Worked Problems: A Designed Minibinder Against Uridine Kinase

One arginine stands out on this target site, a positively charged residue among leucines, with a proline-rich loop close by. The target is uridine kinase from Bacillota, an enzyme that phosphorylates uridine. The binder is an 84-residue helical minibinder.

Target sequence: MLNEPQSVFTGDADREIAARVNALLQTQERAILAIDGNCCAGKTTMAARLGELLGANVFHMDDYFLQPQMRTPERLSQPGGNVDVERFLHEALLPASRGEAAKVRRYDCHEDRLLAPVSVSPRRVIIVEGAYSLHPLLAPLYDIKVFCRIDPALQDARILTRNGADALEVFQTRWIPLENKYIEALDVLSQCDIVIDAVL

Starting binder sequence: DEEKRKKRIKKLEEALEQLEKLLEESTDPEEQDRISNAIKYIKAMIKAAKRGHDKQFRFLLIALIKYFGGGDDWIKLILEIILS

Here is the predicted structure of the unmutated complex.
């Protein structure tokens, strides 16, 4: 089977994504949707809307930040190395892909530790949301791969409005470069079925 | 090292063919799920190899070995094909 052509949208594509998920559910028991993308490109709100519309379990990559003891120079130098994709795969994605309950331990950035496990009952639709969602350890398990893209100037404006000027500097010097390194090094955009360009 | 890449792709395609046969023959839903997922990773590995994406390929191989290689006889066969 050859690669399907990539669909590119300006603004929201909720109905198209939902239609593709519902079509899959006519021939398979579960559907897994990944929503990767640039910071402030609308990933989280889209995942929430689609999760409600589709009755999905929504998993957030922000809950899988690397624990302090794992933050070696070697690990942090890897594309996507600042996220514990291995733990996400084992705890959440594999059980969800098999229709099993997942026992999820969120990482708490304020206390720098994993929280107590929470059981997540299986659902037919699974959404994985966040930067780093399309890491190669995870990506083959997804049925539909979406990337929310944003122009850098609009991204900066949204971060400034949402988080303030001091936070914008941290995003510009640390978080955005890490995300861009991952996207480029692992050719994330070429893996996507749908790309959505953010609008003003 | 184009010849090594071509040889790797050929071995992966052979492994894929064997997995597809095993899936057809399997009557155990849990085994079918494991084989089906392994097929997804092998297909992604073939794509990564054709594109020369060595970093993607290494992560995919790690995933195949680490998370799908527990205990089943068919995974040993597949790894022998890939690594020979």
């Amino acid at each position: 089977m050859l690669n399907e052509p990539q669909s590119v949208f300006t603004g929201d594509a909720d109905r198209e994504i939902a239609a593709r998920v519902n079509a899959l559910l006519q021939t398979q028991e579960r559907a897994i949707l990944a929503i990767d993308g640039n910071c402030c490109a609308g990933k989280t709100t889209m995942a929430a809307r689609l999760g409600e519309l589709l009755g999905a379990n929504v998993f957030h990559m922000d809950d899988y930040f690397l624990q302090p003891q794992m933050r070696t120079p070697e690990r942090l130098s890897q594309p996507g190395g600042n996220v514990d994709v291995e733990r996400f795969l084992h705890e959440a994605l594999l059980p969800a892909s098999r229709g099993e309950a997942a026992k999820v331990r969120r990482y708490d950035c304020h206390e720098d530790r994993l929280l107590a496990p929470v059981s997540v009952s299986p659902r037919r639709v699974i959404i994985v949301e966040g930067a780093y969602s399309l890491h190669p350890l995870l990506a083959p398990l997804y049925d539909i791969k979406v990337f929310c893209r944003i122009d850098p100037a609009l991204q900066d404006a949204r971060i400034l409005t949402r988080n303030g000027a001091d936070a914008l500097e941290v995003f510009q010097t640390r978080w955005i470069p890490l995300e861009n390194k991952y996207i480029e090094a692992l050719d994330v955009l070429s893996q996507c079925d749908i790309v959505i360009d953010a609008v003003l | 090292d184009e010849e090594k890449r071509k040889k790797r792709i050929k071995k992966l395609e052979e492994a894929l063919e064997q997995l597809e046969k095993l899936l057809e023959e399997s009557t155990d839903p849990e085994e079918q799920d494991r084989i089906s997922n392994a097929i997804k990773y092998i297909k992604a590995m073939i794509k990564a190899a054709k594109r020369g994406h060595d970093k993607q390929f290494r992560f995919l191989l790690i995933a195949l070995i680490k998370y799908f290689g527990g205990g089943d006889d068919w995974i040993k066969l597949i790894l022998e094909i890939i690594l020979s």

The arginine is the target's R98. Near it lie L89 and L94, then the loop from H135 to L141, and further along A185, L186, D187 and S190. The starting binder lays two helices here. On helix 2, D33 packs on R98, Y41 reaches L137, P140 and L141, and K40 and A44 rest on P140. On helix 3, F59 and L60 meet the proline loop, while Y67 and F68 face the leucines. Every structure and every verdict on binding below is computed; none is measured. Each edit is tried on the best design so far, the incumbent.

1. Problem: Y41->V trims a large aromatic residue in the middle of helix 2. What happens? Solution: The edit is predicted to impair binding severely, and the incumbent stays. Y41 hydrogen-bonds to the backbone of the target's L137 and packs on L137, P140 and L141. With V41 the model no longer settles on a placement. A likely reason is that valine is smaller and has no polar group to replace the tyrosine's.

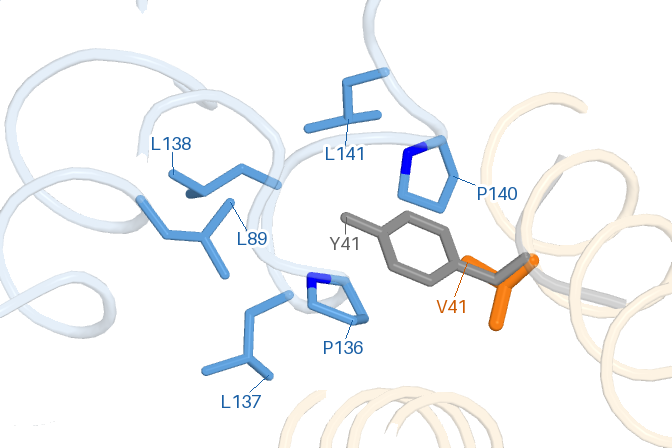
Close-up of Y41->V, old side chain gray, new one orange and target residues L89, P136, L137, L138, P140 and L141 blue, with the variant laid onto the earlier design's pose. Throughout, dashed lines are the polar contacts of just the one model drawn; a bond that most other predictions lack is treated as absent in the text.

2. Problem: K40->M and Y41->L on helix 2 join F68->M on helix 3. Does a greasier surface suit the site? Solution: The modelled interaction gets far weaker, so the incumbent is kept. Before the edits, K40 packs on the target's P140, Y41 holds the L137 backbone and its neighbors, and F68 packs on L94. Afterwards no reliable arrangement emerges. Losing the tyrosine's polar group may contribute, but the three edits cannot be separated.

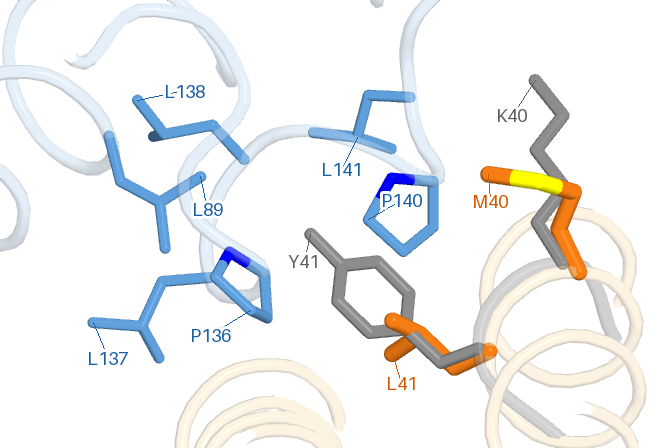
Close-up of Y41->L and K40->M with target residues L89, P136, L137, L138, P140 and L141, the variant laid onto the earlier design's pose.

3. Problem: K47->P on helix 2 comes with Q56->R, L60->F and Y67->E on helix 3. Can the interface absorb all four? Solution: Binding is predicted to suffer badly, and the design is dropped. The incumbent's K47 hydrogen-bonds to the target's N3, Q56 to the backbone of L186, L60 packs on P136 and P140, and Y67 on L89 and L94. None of these contacts can be relied on in the new model. Proline tends to break helices and glutamate is a poor match for leucines, so either could plausibly hurt; the design does not say which does.

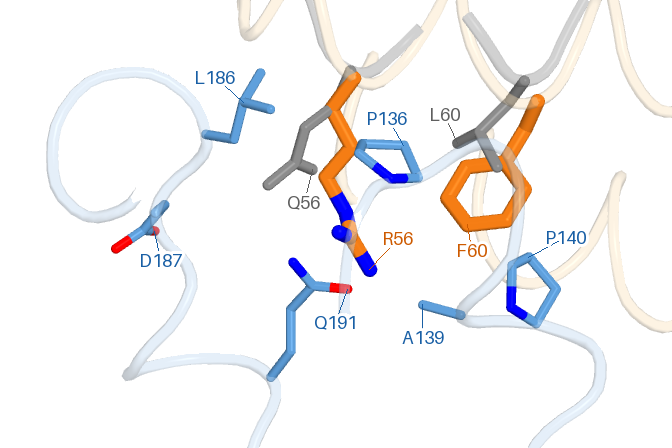
Close-up of Q56->R and L60->F with target residues P136, A139, P140, L186, D187 and Q191, the variant laid onto the earlier design's pose.

4. Problem: K55->L swaps a charged residue for a greasy one at the start of helix 3. Is the charge worth keeping? Solution: No; the edit is predicted to improve binding and becomes part of the incumbent. K55 only grazes the target's P79, A185 and L186, whereas L55 packs firmly on P79 and L186. Leucine probably suits these nonpolar neighbors better than lysine does.

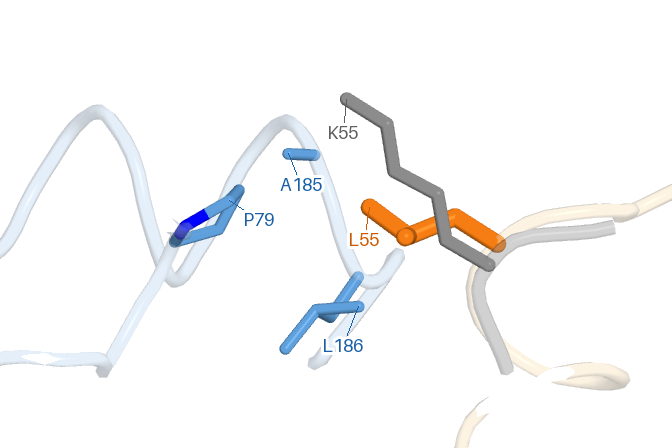
Close-up of K55->L with target residues P79, A185 and L186.

5. Problem: A63->I enlarges a small residue on helix 3. Does more greasy surface help? Solution: The modelled interaction gets much weaker, and the incumbent stands. Yet the contacts look richer: A63 packs on the target's L137, I63 on both L89 and L137, and the binder's D33 now packs on R98 and forms a salt bridge with it. These gains do not explain the loss. Isoleucine's extra bulk may crowd a tight spot, though the contacts do not show it.

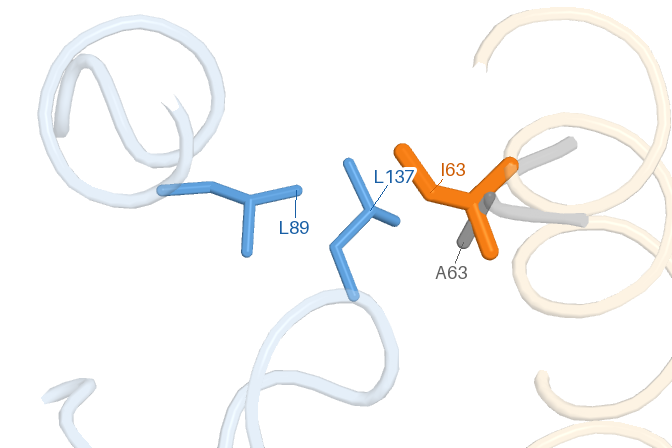
Close-up of A63->I with target residues L89 and L137.

6. Problem: Y41->T, L60->S and Y67->V shrink three side chains across both helices. How much size does the interface need? Solution: Predicted binding drops steeply, and the edits are discarded. Y41 had bonded to the L137 backbone and packed on the target's P140 and L141, L60 on P136 and P140, and Y67 on L89. The model cannot place the smaller residues with confidence. Lost nonpolar surface is a reasonable suspect, shared among all three.

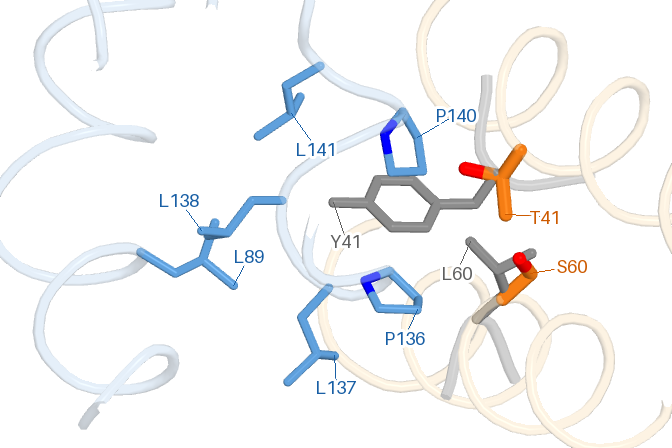
Close-up of Y41->T and L60->S with target residues L89, P136, L137, L138, P140 and L141.

7. Problem: N37->T and Y41->F on helix 2 accompany F59->Y on helix 3. Do such close relatives serve as well? Solution: They are predicted to impair binding, and the incumbent remains. F41 still packs on the target's L137 and P140 but loses the backbone hydrogen bond and L141. T37 hardly meets L141, on which N37 packs, and Y59 gives up H135 while keeping P136 and L186. A new salt bridge from D33 to R98 does not make up the difference. Phenylalanine's missing hydroxyl may matter, but the edits came together.

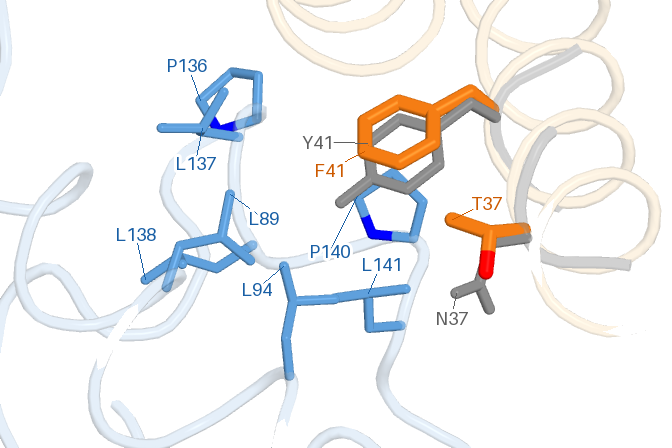
Close-up of Y41->F and N37->T with target residues L89, L94, P136, L137, L138, P140 and L141.

8. Problem: Y41->V returns, this time with L55 in place. Does the new background change the answer? Solution: The modelled interaction still gets weaker, though less drastically than before, and the edit is not kept. V41 packs only on the target's P140, without the L137 backbone bond or L141. Elsewhere K40 gains a salt bridge with D143, I62 reaches L137 and K66 reaches L89, while Q56 loses its bond to the L186 backbone. Valine's smaller, wholly nonpolar side chain again seems a poor substitute.

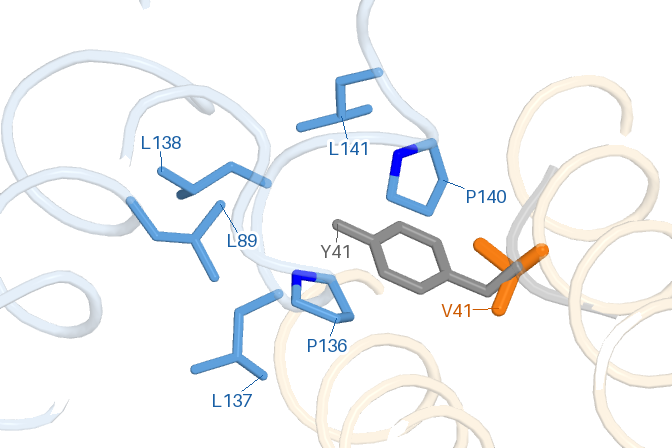
Close-up of Y41->V with target residues L89, P136, L137, L138, P140 and L141.

9. Problem: E13->K on helix 1, D33->L on helix 2 and H53->N in the loop between helices 2 and 3 are made together. What is their joint effect? Solution: The set is predicted to improve binding and is carried forward. Residue 13 has no steady contact with the target either way. D33 has none in this incumbent, while L33 packs on R98, perhaps against the nonpolar part of that long side chain. N53 keeps H53's bond to the A185 backbone and adds one to D187, though it gives up packing on L186. Credit belongs to the set.

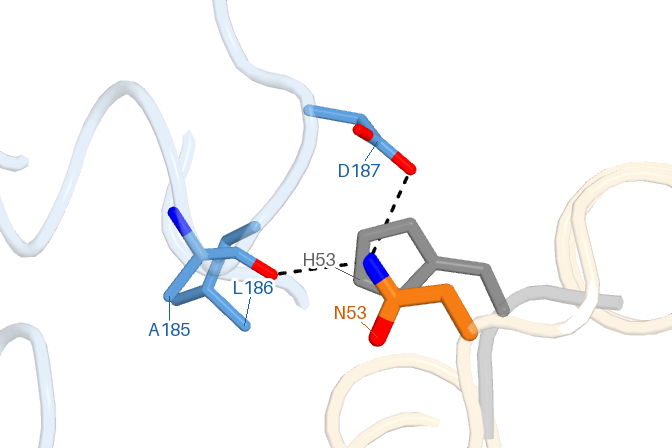
Close-up of H53->N with target residues A185, L186 and D187.

10. Problem: R34->D and N37->D put two acids on helix 2, and F59->I replaces an aromatic on helix 3. Do new charges pay? Solution: Binding is predicted to worsen, so the incumbent holds. Both aspartates form salt bridges with the target's R98, and D37 still packs on L141. But I59 packs only on P136, where F59 also meets H135, L137 and L186. The lost nonpolar contact may outweigh the added charge pairing, though the edits are not isolated.

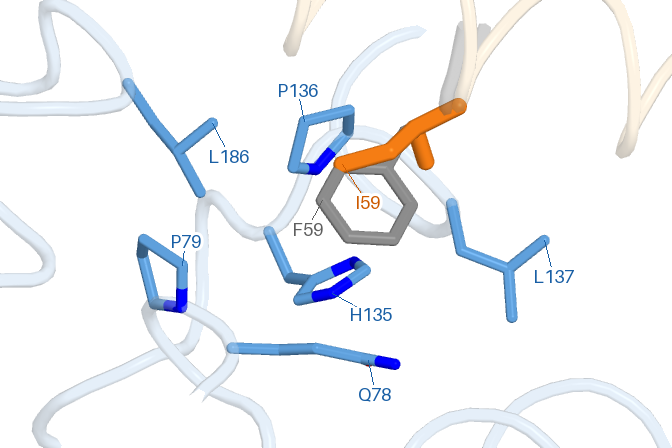
Close-up of F59->I with target residues Q78, P79, H135, P136, L137 and L186.

11. Problem: K47->I removes a charge from helix 2. Is that lysine needed? Solution: The prediction is essentially unchanged, and the incumbent is retained. K47 only brushes the target's N3, and I47 has no steady contact. F59 loses its packing on L137, apparently at little cost. With so little contact at residue 47, a small effect is unsurprising.

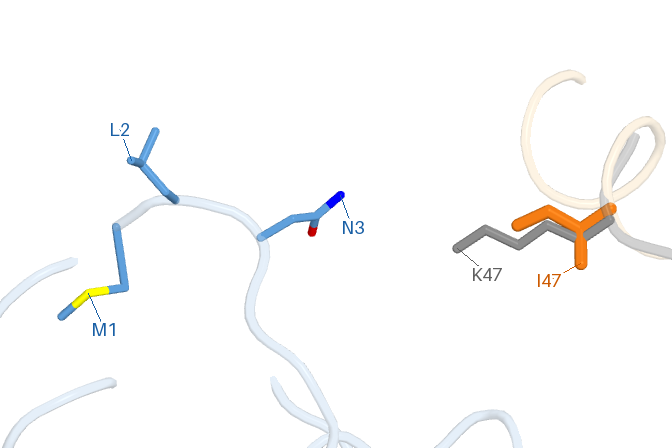
Close-up of K47->I with target residues M1, L2 and N3.

12. Problem: L33->P and R51->P place prolines in helix 2, and L60->E puts an acid on helix 3. Can the fold and interface cope? Solution: The modelled interaction becomes far weaker, and all three edits are rejected. L33 had packed on the target's R98, L60 on P136 and P140, and R51 had lightly touched D187, S190 and Q191. No dependable placement remains. Helix disruption by proline is a plausible cause, as is glutamate's charge beside prolines.

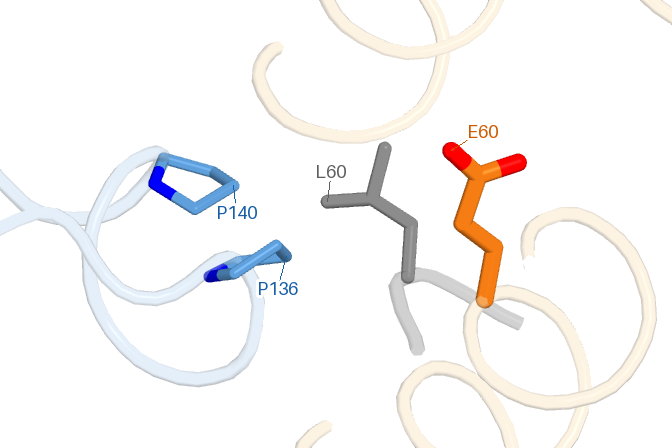
Close-up of L60->E with target residues P136 and P140, the variant laid onto the earlier design's pose.

13. Problem: K40->W puts a large aromatic on helix 2. Does its wide surface pay off? Solution: The edit is predicted to impair binding, leaving the incumbent in place. W40 packs on the target's L89, L94, P140 and L141, where K40 meets only P140. However, the whole binder shifts: Y41 trades its L137 backbone bond for H90, and N37 leaves L141 to bond with R98. Tryptophan's size probably forces this rearrangement.

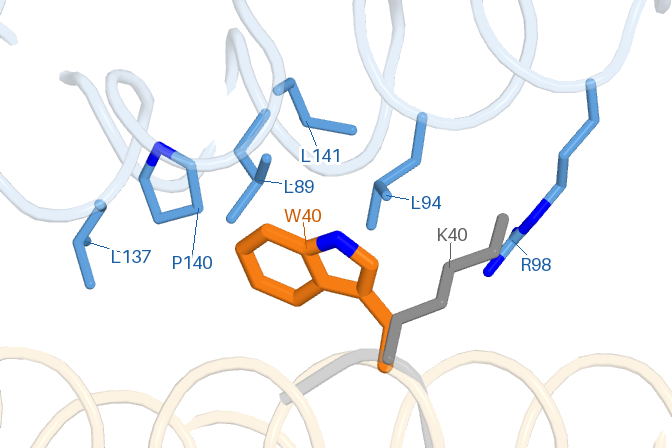
Close-up of K40->W with target residues L89, L94, R98, L137, P140 and L141, the old binder laid onto the new pose.

14. Problem: F59->L exchanges an aromatic for a smaller greasy residue on helix 3. Is the ring essential? Solution: Apparently not; predicted binding is about level, and the incumbent is kept. F59 packs on the target's H135, P136, L137 and L186, while L59 retains P136 and L186. Leucine's nonpolar character may be enough here.

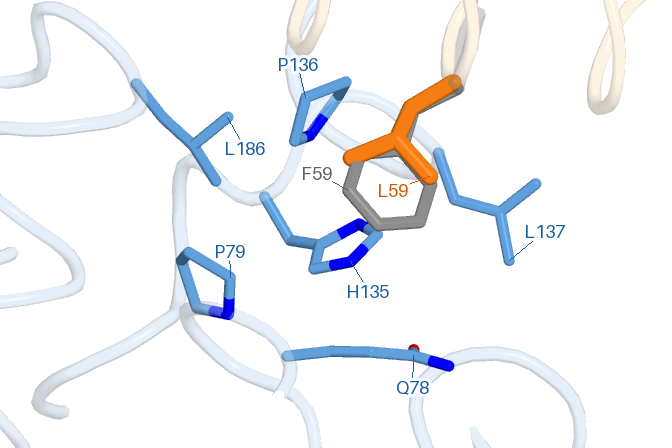
Close-up of F59->L with target residues Q78, P79, H135, P136, L137 and L186.

15. Problem: K4->A on helix 1, E30->Q and R34->D on helix 2, and Q56->S on helix 3 are combined. Where does the balance fall? Solution: The modelled interaction gets stronger, and the set joins the incumbent. Residue 4 has no steady target contact before or after. Q30 and D34 come just within reach of the target's R98. S56 gives up Q56's bond to the L186 backbone and its packing on P136, and A44 no longer packs on P140. Swapping a positive charge for a negative one near R98 may help, but the contacts do not clearly account for the gain.

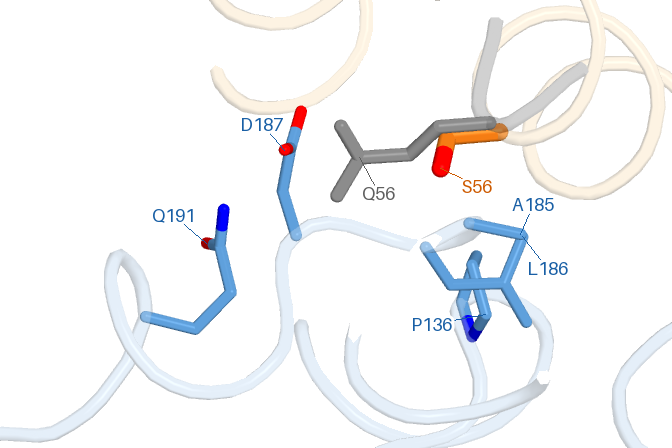
Close-up of Q56->S with target residues P136, A185, L186, D187 and Q191.

16. Problem: D34->T and A44->K on helix 2 meet I62->T and Y67->L on helix 3. Does the interface tolerate the mixture? Solution: It is predicted to lose much of its binding, and the incumbent survives. T34 drops the light touch on the target's R98, and T62 the one on L137. K44 packs on P140 but sits near the target's K145, a like charge. L67 packs on L89 and L94, where Y67 packs on L94 and R98. Charge repulsion at K44 could contribute; no single edit can be blamed.

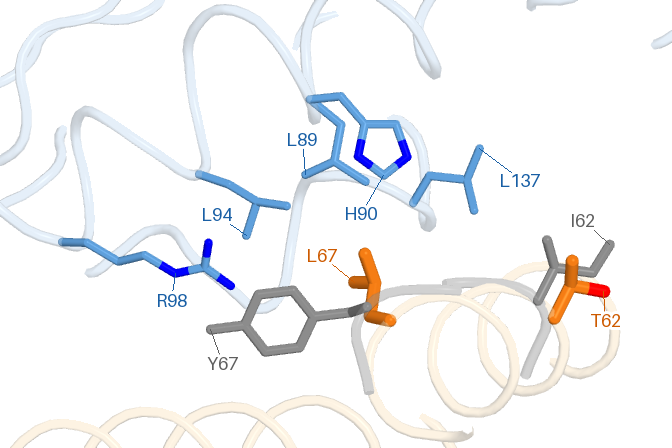
Close-up of Y67->L and I62->T with target residues L89, H90, L94, R98 and L137.

17. Problem: K11->R exchanges one positive residue for another on helix 1. Does it register? Solution: Hardly; the prediction stays about the same, and the incumbent is unchanged. Neither side chain has a steady contact with the target, which fits the flat result.

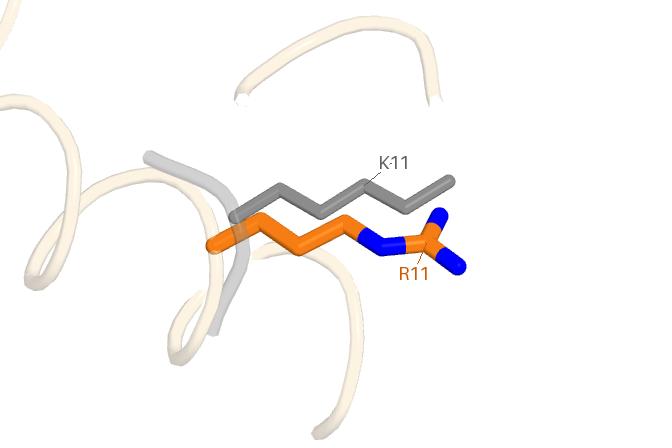
Close-up of K11->R, with no target residue close enough to be drawn.

The overall best is therefore the design from problem 15, predicted to bind far better than the start. It carries K4->A, E13->K, E30->Q, D33->L, R34->D, H53->N, K55->L and Q56->S.

Final binder sequence: DEEARKKRIKKLKEALEQLEKLLEESTDPQEQLDISNAIKYIKAMIKAAKRGNDLSFRFLLIALIKYFGGGDDWIKLILEIILS

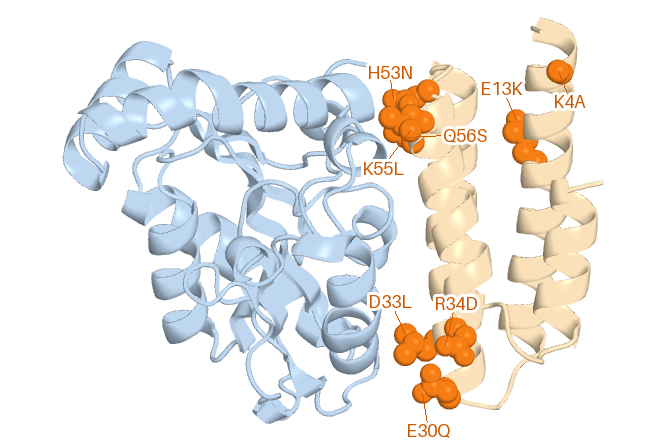
The whole final complex, target pale blue and binder pale orange, with the side chains that differ from the start as orange spheres.

What does this target want from a binder? The predictions favor a tyrosine at 41, packed on the target's L137, P140 and L141 and bonded to the L137 backbone: valine alone fails twice, and leucine, threonine and phenylalanine all appear in losing sets. They favor leucine at 55 against P79 and L186, small alanine at 63 beside L137, and lysine rather than tryptophan at 40. Position 59 wants a nonpolar residue, with phenylalanine and leucine about equal. Leucine at 60 and tyrosine at 67 look worth keeping, but their replacements were never tested alone. Leucine at 33 and asparagine at 53 arrived in a winning set, so their separate value is uncertain. Position 47 tolerates lysine or isoleucine.

Near R98, an acid is no guarantee: aspartate at 34 appears in both a losing and a winning set. The predictions advise against bulk at 63 and 40, and suggest caution with prolines inside helix 2, acids facing the leucines or prolines, and a lysine at 44 near K145. Added contacts alone are a poor guide, since both A63->I and K40->W gain them and are still predicted to bind less well.